Engineer: The target is a DUF2927 domain-containing protein: MKKTFILFAFLSFLFTGCLTEEEEVTPELTQYDQSVISYFKEIGLGFFFGGSSEITRRWETDIKVYIEGTPTAENLSEFQKVRNEINALATNGFSIEVVSDKSQSNTTLFFGSVEQFSTLYPASAEVARVNLRAFSVWWNPSQEIYKSQIFIDNQQATATQQKSWTRGMLTGSIGLGQVSPTYSESIFYSKANTNTAFTQLDKDLIRLLYHPNMRIGLNKDEVGKVLENILLDEK

The starting minibinder is: MKLIKDDKGIMMQWQAQEEDGFYELTLILLVEEDGKEKFVAVPLKFKKDVDDDELDEVIEEHRDEFDDDDFDFFKKQVKKARKFL

The two are predicted to dock like this:
């Protein structure tokens, strides 16, 4: 009876030791992590408009923005806020910078009227005729984004619309070019809205697209695996 | 007119307006003419409750504006835009 009791206590202690090894168990994705992966697949594969294949695309160089037109102080303030937020979220060394010489730019950001934009860019006049805001991106055969053009009306649009569109168009131009009805407060919301801030999900998409371990040219299944690995490694 | 498609990737644009039970969809396409890129507008009009066959008929009205490959691309863009309406 005494030996059997000691043996049970020893076995209980050994089982406690095995439970202690559970501290080395591989971390698991949370329900929030699964939502991030799902939303990344909705937003980060191709572009809402046009015939782009549904793969990851991003810039592999810094964005050099030349600001054009007749921007207001509020337009410039919101642009700098969005730029700083994106730069803080990108951990692969990517950044968005402003240049004062257009020949040094790879992105033009125009604030002004439809008429002003159309006069400056006749080849893009149809874009401004039908939309008060738009972005266009160009990518090379390696699927790297290397050029963009952004238009934001500041004559017909409300101040809130101008803030929302500055954030949305700049963020789309970095490779988050889809839209979705899933989250009504997201900057990527597909229905009419005046959302002016990133949600945590929006921020996580930016961070993950510009993570050192993210790659260009991944389809839905491939990107799912990469995102799982990134999110698990961050636990 | 020759469409610029996936290899150079240009994003944007369509807009739709609703009028009298119809959608007025304007699809903006990037084309190359004489070594220069420009955007061109292609308007379509169809009933809000259009079925697939009726939409295909509307799309086919544009057939002669495109080569075979470019027409297939155009059709895909119209149907993609329709999903968001």
């Amino acid at each position: 009876m005494k030996k059997t009791f000691i043996l049970f206590a020893f076995l209980s202690f050994l089982f406690t030791g095995c439970l202690t090894e559970e501290e080395e168990v591989t971390p698991e994705l949370t329900q929030y992590d699964q939502s991030v992966i799902s939303y990344f697949k909705e937003i980060g594969l191709g572009f809402f408009f046009g015939g782009s294949s549904e793969i990851t695309r991003r810039w592999e160089t810094d964005i050099k923005v030349y600001i054009e037109g007749t921007p207001t102080a509020e337009n410039l303030s919101e642009f700098q806020k969005v730029r700083n937020e994106i730069n803080a979220l990108a951990t692969n060394g990517f950044s968005i910078e402003v240049v004062s010489d257009k020949s040094q730019s790879n992105t033009t950001l125009f604030f002004g009227s439809v008429e002003q934009f159309s006069t400056l860019y006749p080849a893009s006049a149809e874009v401004a005729r039908v939309n008060l805001r738009a972005f266009s991106v160009w990518w090379n055969p390696s699927q790297e984004i290397y050029k963009s053009q952004i238009f934001i009306d500041n004559q017909q649009a409300t101040a809130t619309q101008q803030k929302s569109w500055t954030r949305g168009m700049l963020t789309g131009s970095i490779g988050l070019g889809q839209v979705s009805p899933t989250y009504s407060e997201s900057i990527f919301y597909s229905k009419a809205n005046t959302n002016t801030a990133f949600t945590q999900l929006d921020k996580d998409l930016i961070r993950l697209l510009y993570h050192p371990n993210m790659r260009i040219g991944l389809n839905k299944d491939e990107v799912g695996k990469v995102l799982e690995n990134i999110l698990l490694d961050e636990k | 007119m020759k469409l610029i498609k996936d290899d150079k990737g240009i994003m944007m644009q369509w807009q739709a307006q609703e009028e009298d039970g119809f959608y007025e969809l304007t699809l903006i396409l990037l084309v190359e003419e004489d070594g220069k890129e420009k955007f061109v507008a292609v308007p379509l009009k169809f009933k809000k409750d259009v079925d697939d066959d009726e939409l295909d008929e509307v799309i086919e009205e544009h057939r002669d504006e495109f080569d075979d490959d470019d027409f297939d691309f155009f059709k895909k863009q119209v149907k993609k835009a329709r999903k968001f309406l």

Analyst: All structures and binding outcomes here are computed predictions, not laboratory measurements.

Engineer: What do Met11→Pro and Phe73→Thr do to the binder?

Analyst: The mutant ranks worse than the starting design, our baseline. Met11 rests against target Phe47, Gly50, Val137 and Trp139, and Phe73 against target Gly50 and Gly51. The mutant cannot be placed reliably. Proline may disrupt the first strand, but its effect is not isolated.

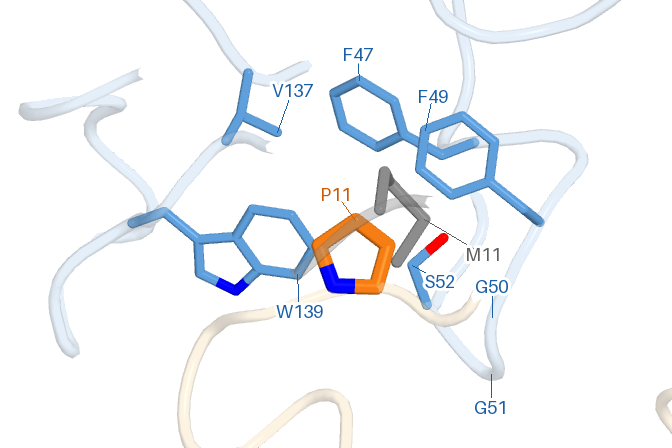
Met11→Pro near target Phe47, Val137 and Trp139, with the old side chain gray, the new one orange and target residues blue. Here and below, any dashes link polar atoms that lie close in one sampled model; only those that persist from model to model count as bonds in the text.

Engineer: What about Asp6→Asn with Lys8→Asp?

Analyst: That pair is predicted to be damaging. In the baseline, Asp6 touches target Ser52 and hydrogen-bonds to the backbone of target Ser53, while Lys8 grazes target Val137 through Trp139. The mutant's placement is uncertain, so its contacts offer no explanation.

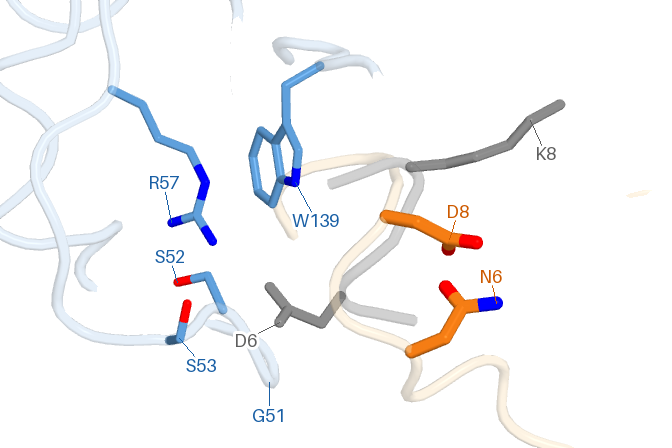
Asp6→Asn and Lys8→Asp beside target Ser52, Ser53, Arg57 and Trp139.

Engineer: And Asp6→Asn with Phe84→Val?

Analyst: This is predicted to be tolerated, ranking about level, and the baseline stays. Asn6 only brushes target Gly50 and Gly51. Val84 keeps target Phe48 and trades Val179 for Pro181 and Ser190. That casts suspicion on the earlier Lys8 charge reversal, although Val84 could be compensating here.

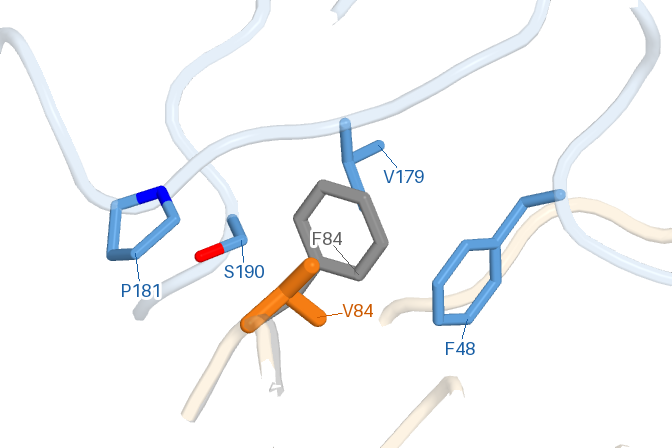
Phe84→Val near target Phe48, Val179, Pro181 and Ser190, with the old binder laid onto the new pose.

Engineer: How do Met12→Phe and Phe39→Tyr fare?

Analyst: Predicted affinity decreases. Loop residue Met12 contacts target Phe49, while Phe39 pairs its backbone with target Ala123 and lies against Ser124 and Val127. No dependable binding mode emerges for the mutant; perhaps one of the larger side chains does not fit.

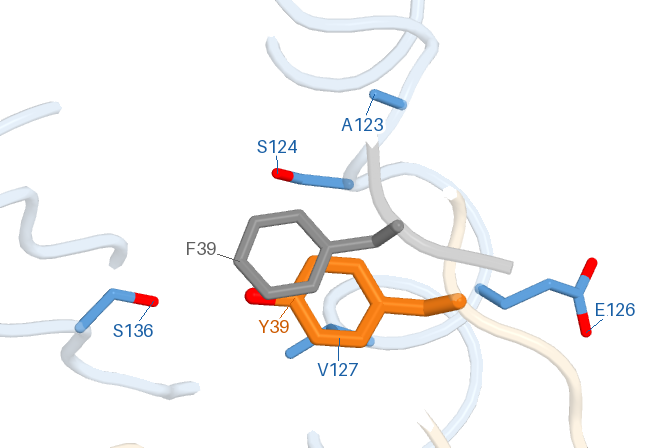
Phe39→Tyr beside target Ala123, Ser124 and Val127.

Engineer: Glu37→Phe with Phe73→Ser?

Analyst: It is inferior by the score. Phenylalanine cannot reproduce Glu37's hydrogen bond to target Trp138, and serine offers less surface to target Gly50 and Gly51. Either could matter, but the modelled complex is too uncertain to tell.

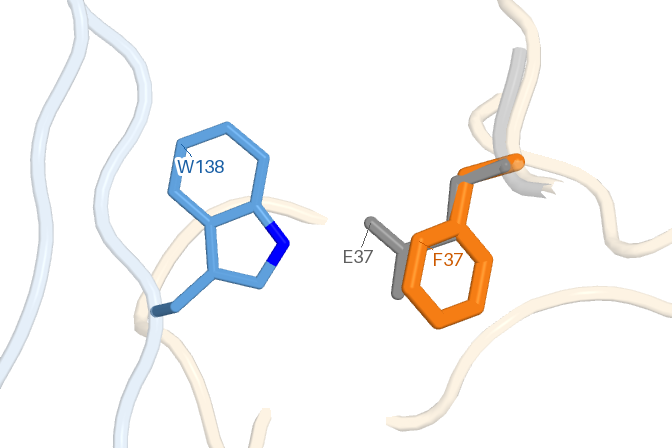
Glu37→Phe near target Trp138, with the mutant laid onto the earlier design's pose.

Engineer: What happens with Ile10→Ala and Met11→His?

Analyst: Predicted affinity increases, and this becomes the baseline. Ile10 leans on target Trp138, whereas Ala10 sits among target Phe47, Phe49 and Trp139 and pairs backbones with Val137. His11 leaves Met11's site to take over target Trp138 and hydrogen-bond to Ser136. The strand appears to shift register, perhaps because a small side chain lets the backbones approach, though neither change is tested alone.

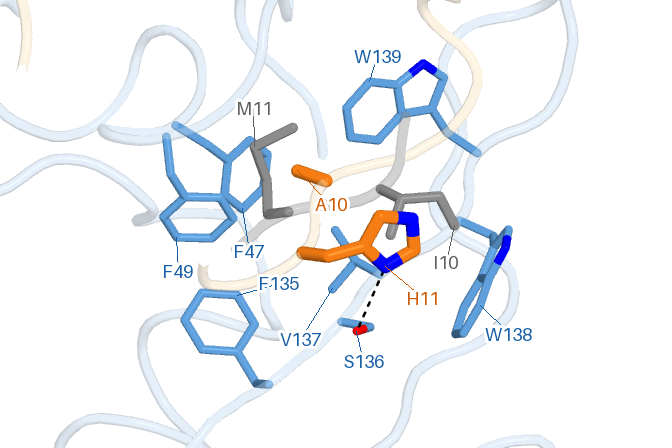
Ile10→Ala and Met11→His among target Phe47, Phe49 and Ser136 through Trp139.

Engineer: How about Asp7→Ser and Phe39→Leu?

Analyst: They are predicted to weaken binding. Loop residue Asp7 forms a salt bridge with target Arg57 and hydrogen bonds with Ser53 and Trp139; Ser7 merely grazes that tryptophan. Leu39 keeps Phe39's contacts, so the lost charge is the likelier cause.

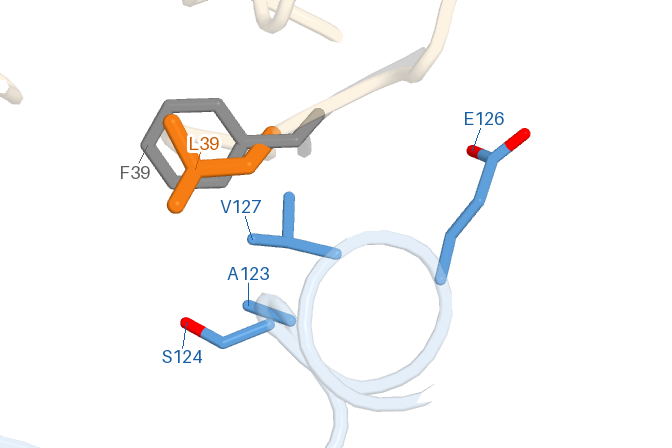
Phe39→Leu beside target Ala123, Ser124 and Val127.

Engineer: His11→Gln with Trp14→Ala?

Analyst: This mutant ranks far worse. Gln11 still touches target Ser136 but loses the hydrogen bond and the contact with target Trp138. Ala14 meets target Phe49 in place of Phe48. Removing both rings plausibly leaves this aromatic surface poorly covered.

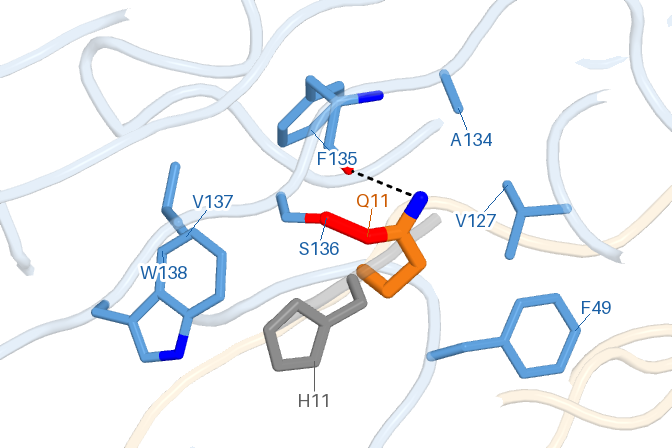
His11→Gln near target Ser136 and Trp138.

Engineer: What do Gln15→His and Phe84→Lys give?

Analyst: Together they are predicted to be advantageous, and both are carried forward. Position 15 moves from target Val130 to Asn131. In the second helix, Lys84 gives up target Phe48, keeps Val179 and its backbone bond to Ser190, and adds a hydrogen bond to the Val179 backbone. Lysine may suit this spot because its long chain packs while its tip donates a bond.

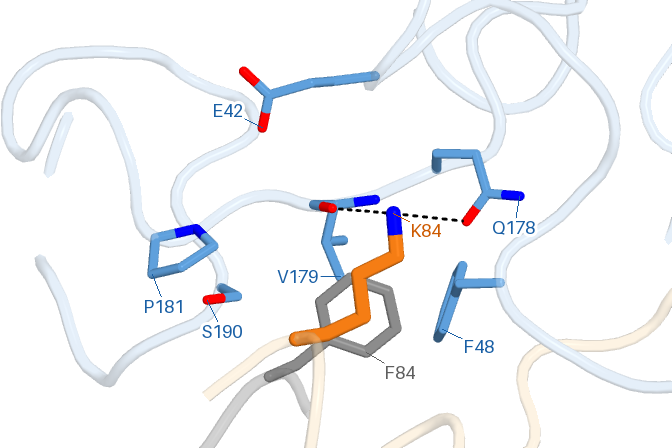
Phe84→Lys among target Glu42, Phe48, Val179 and Ser190.

Engineer: And Tyr23→His with Ala41→Leu?

Analyst: The mutant is inferior by the score. His23 loses tyrosine's faint touch on target Lys191. Leu41 presses on target Glu126, which alanine only skims, and binder Phe39 loses its backbone bond to target Ala123. Extra bulk may be displacing the fourth strand.

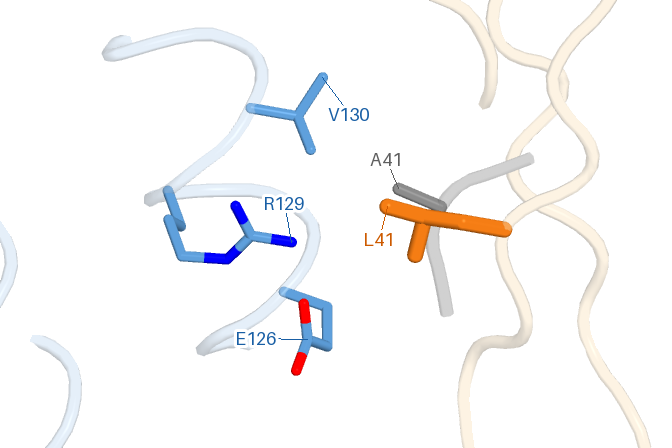
Ala41→Leu beside target Glu126, Arg129 and Val130.

Engineer: Glu18→Asn with Ala41→Thr?

Analyst: Predicted affinity decreases sharply. Thr41 also settles against target Glu126, and Asn18 loses a marginal contact with target Lys191. Crowding or lost charge attraction may contribute, but these small shifts do not explain so large a drop.

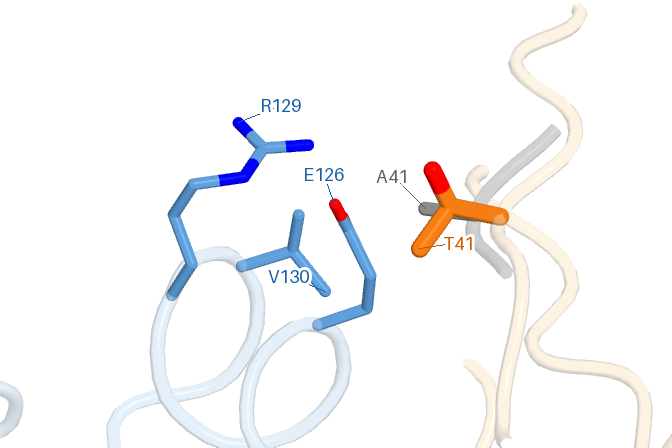
Ala41→Thr beside target Glu126, Arg129 and Val130.

Engineer: How do Gln13→Asn and Leu85→Arg compare?

Analyst: They rank worse than the baseline. The shorter Asn13 touches target Val127 instead of Phe49. At the binder's end, Arg85 loses Leu85's backbone hydrogen bond to target Lys191 and makes only glancing contacts. Either loss could be responsible.

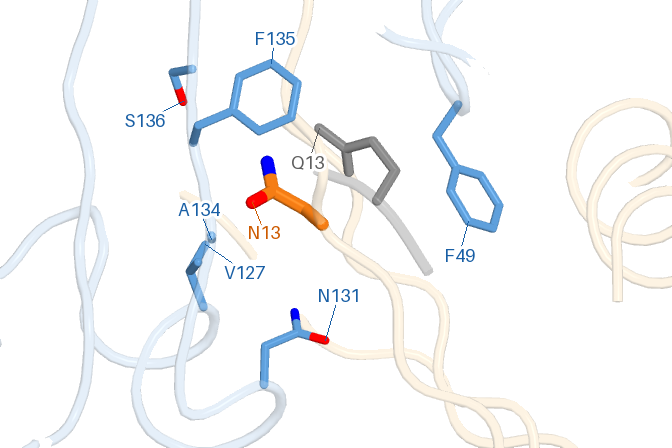
Gln13→Asn near target Phe49 and Val127.

Engineer: What about Trp14→Pro and Ile28→Phe?

Analyst: The pair is predicted to strengthen binding and becomes the baseline. Pro14 keeps target Phe48, while binder Gln13 takes over target Val179. Phe28 retains target Val127 and Val130 and also reaches Asn131. Binder His15 gains a hydrogen bond to the target Tyr189 backbone, although His11 loses its bond to target Ser136. Proline may stiffen the loop while the larger ring covers more of the target helix; their contributions cannot be separated.

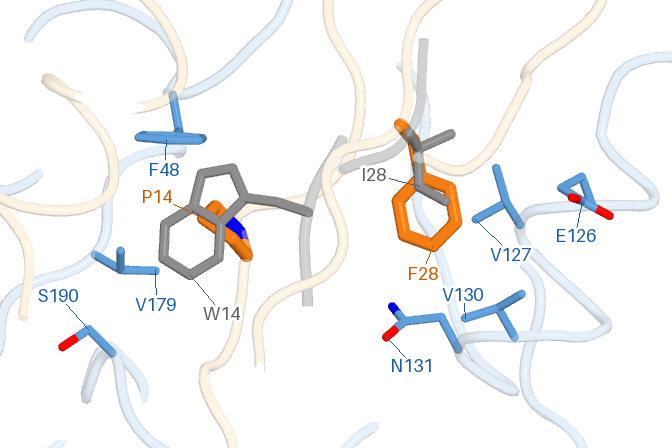
Trp14→Pro and Ile28→Phe with target Phe48, Val127, Val130 and Asn131.

Engineer: Ile4→Val with Leu27→Asn?

Analyst: This is predicted to be damaging. Position 4 has no stable target contact either way. In the third strand, Leu27 lies against target Phe48, whereas Asn27 only brushes Phe49, and binder Ala16 loses its backbone bonds to target Ser190 and Ala192. A polar amide probably suits this hydrophobic patch poorly.

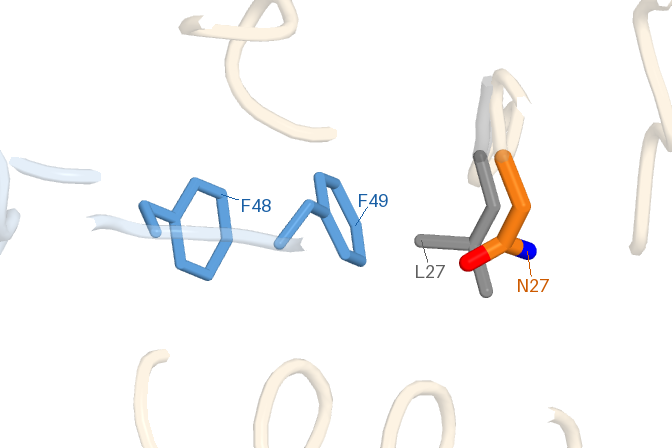
Leu27→Asn beside target Phe48 and Phe49.

Engineer: What happens with Asp7→Glu and Pro14→Ile?

Analyst: Predicted affinity decreases. Glu7 keeps the charge but shifts to target Gly51 and Ser52, losing the Arg57 salt bridge and the bonds to Ser53 and Trp139. Ile14 still meets target Phe48, though neighbouring His15 loses its bond to target Tyr189. Together with the Ser7 mutant, this suggests position 7 needs aspartate's length as well as its charge.

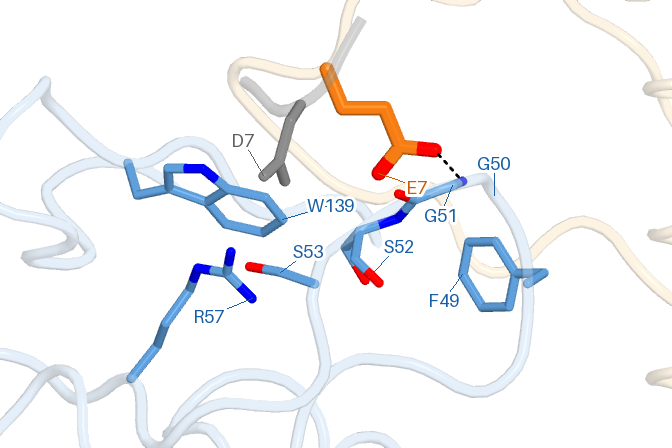
Asp7→Glu among target Ser52, Ser53, Arg57 and Trp139.

Engineer: And Lys8→Ile with Ala10→Ser?

Analyst: That mutant is far inferior by the score. Ile8 loses the backbone pairing with target Trp139. Ser10 hydrogen-bonds to the target Phe49 backbone, but gives up Phe47, Trp139 and the pairing with Val137. Binder Met12 also loses its backbone bond to target Phe135, suggesting that the whole segment loosens.

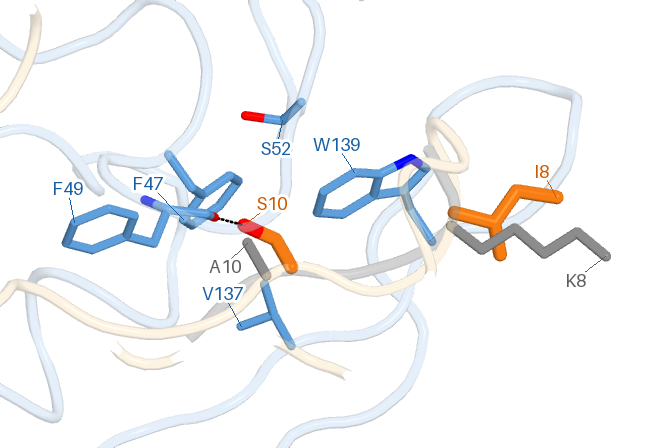
Lys8→Ile and Ala10→Ser near target Phe47, Phe49, Val137 and Trp139.

Engineer: Which design is best overall?

Analyst: The one carrying Ile10→Ala, Met11→His, Trp14→Pro, Gln15→His, Ile28→Phe and Phe84→Lys. It ranks far better than the start, with a confidently predicted interface: MKLIKDDKGAHMQPHAQEEDGFYELTLFLLVEEDGKEKFVAVPLKFKKDVDDDELDEVIEEHRDEFDDDDFDFFKKQVKKARKKL

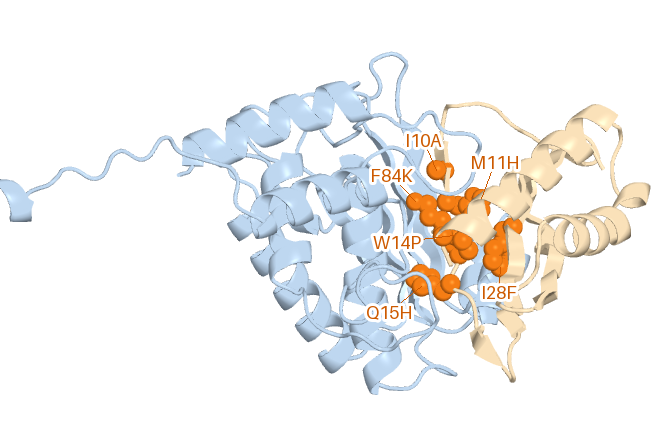
The final complex, with the target pale blue, the binder pale orange and side chains that differ from the start as orange spheres.

Engineer: What does this target want from a binder?

Analyst: The predictions favor backbone pairing from binder positions 8, 10 and 12 to target Trp139, Val137 and Phe135, with a small nonpolar residue at 10, histidine at 11 and methionine at 12. Aspartate at 7 anchors the adjoining loop to target Arg57.

They also favor nonpolar cover for target Phe48 and Phe49, from binder Pro14, Leu27, Leu29 and Phe73, and for the target helix around Val127, from binder Phe28 and Phe39. Binder His15, Ala16 and Lys84 supply hydrogen bonds to the target's Val179 to Ala192 region.

Because the changes come in pairs, single-residue lessons remain inferences. With that caution, the predictions argue against proline at 11, polar residues at 10 or 27, replacing Asp7 or Lys8, shrinking Phe73 to a small polar residue, and enlarging Ala41.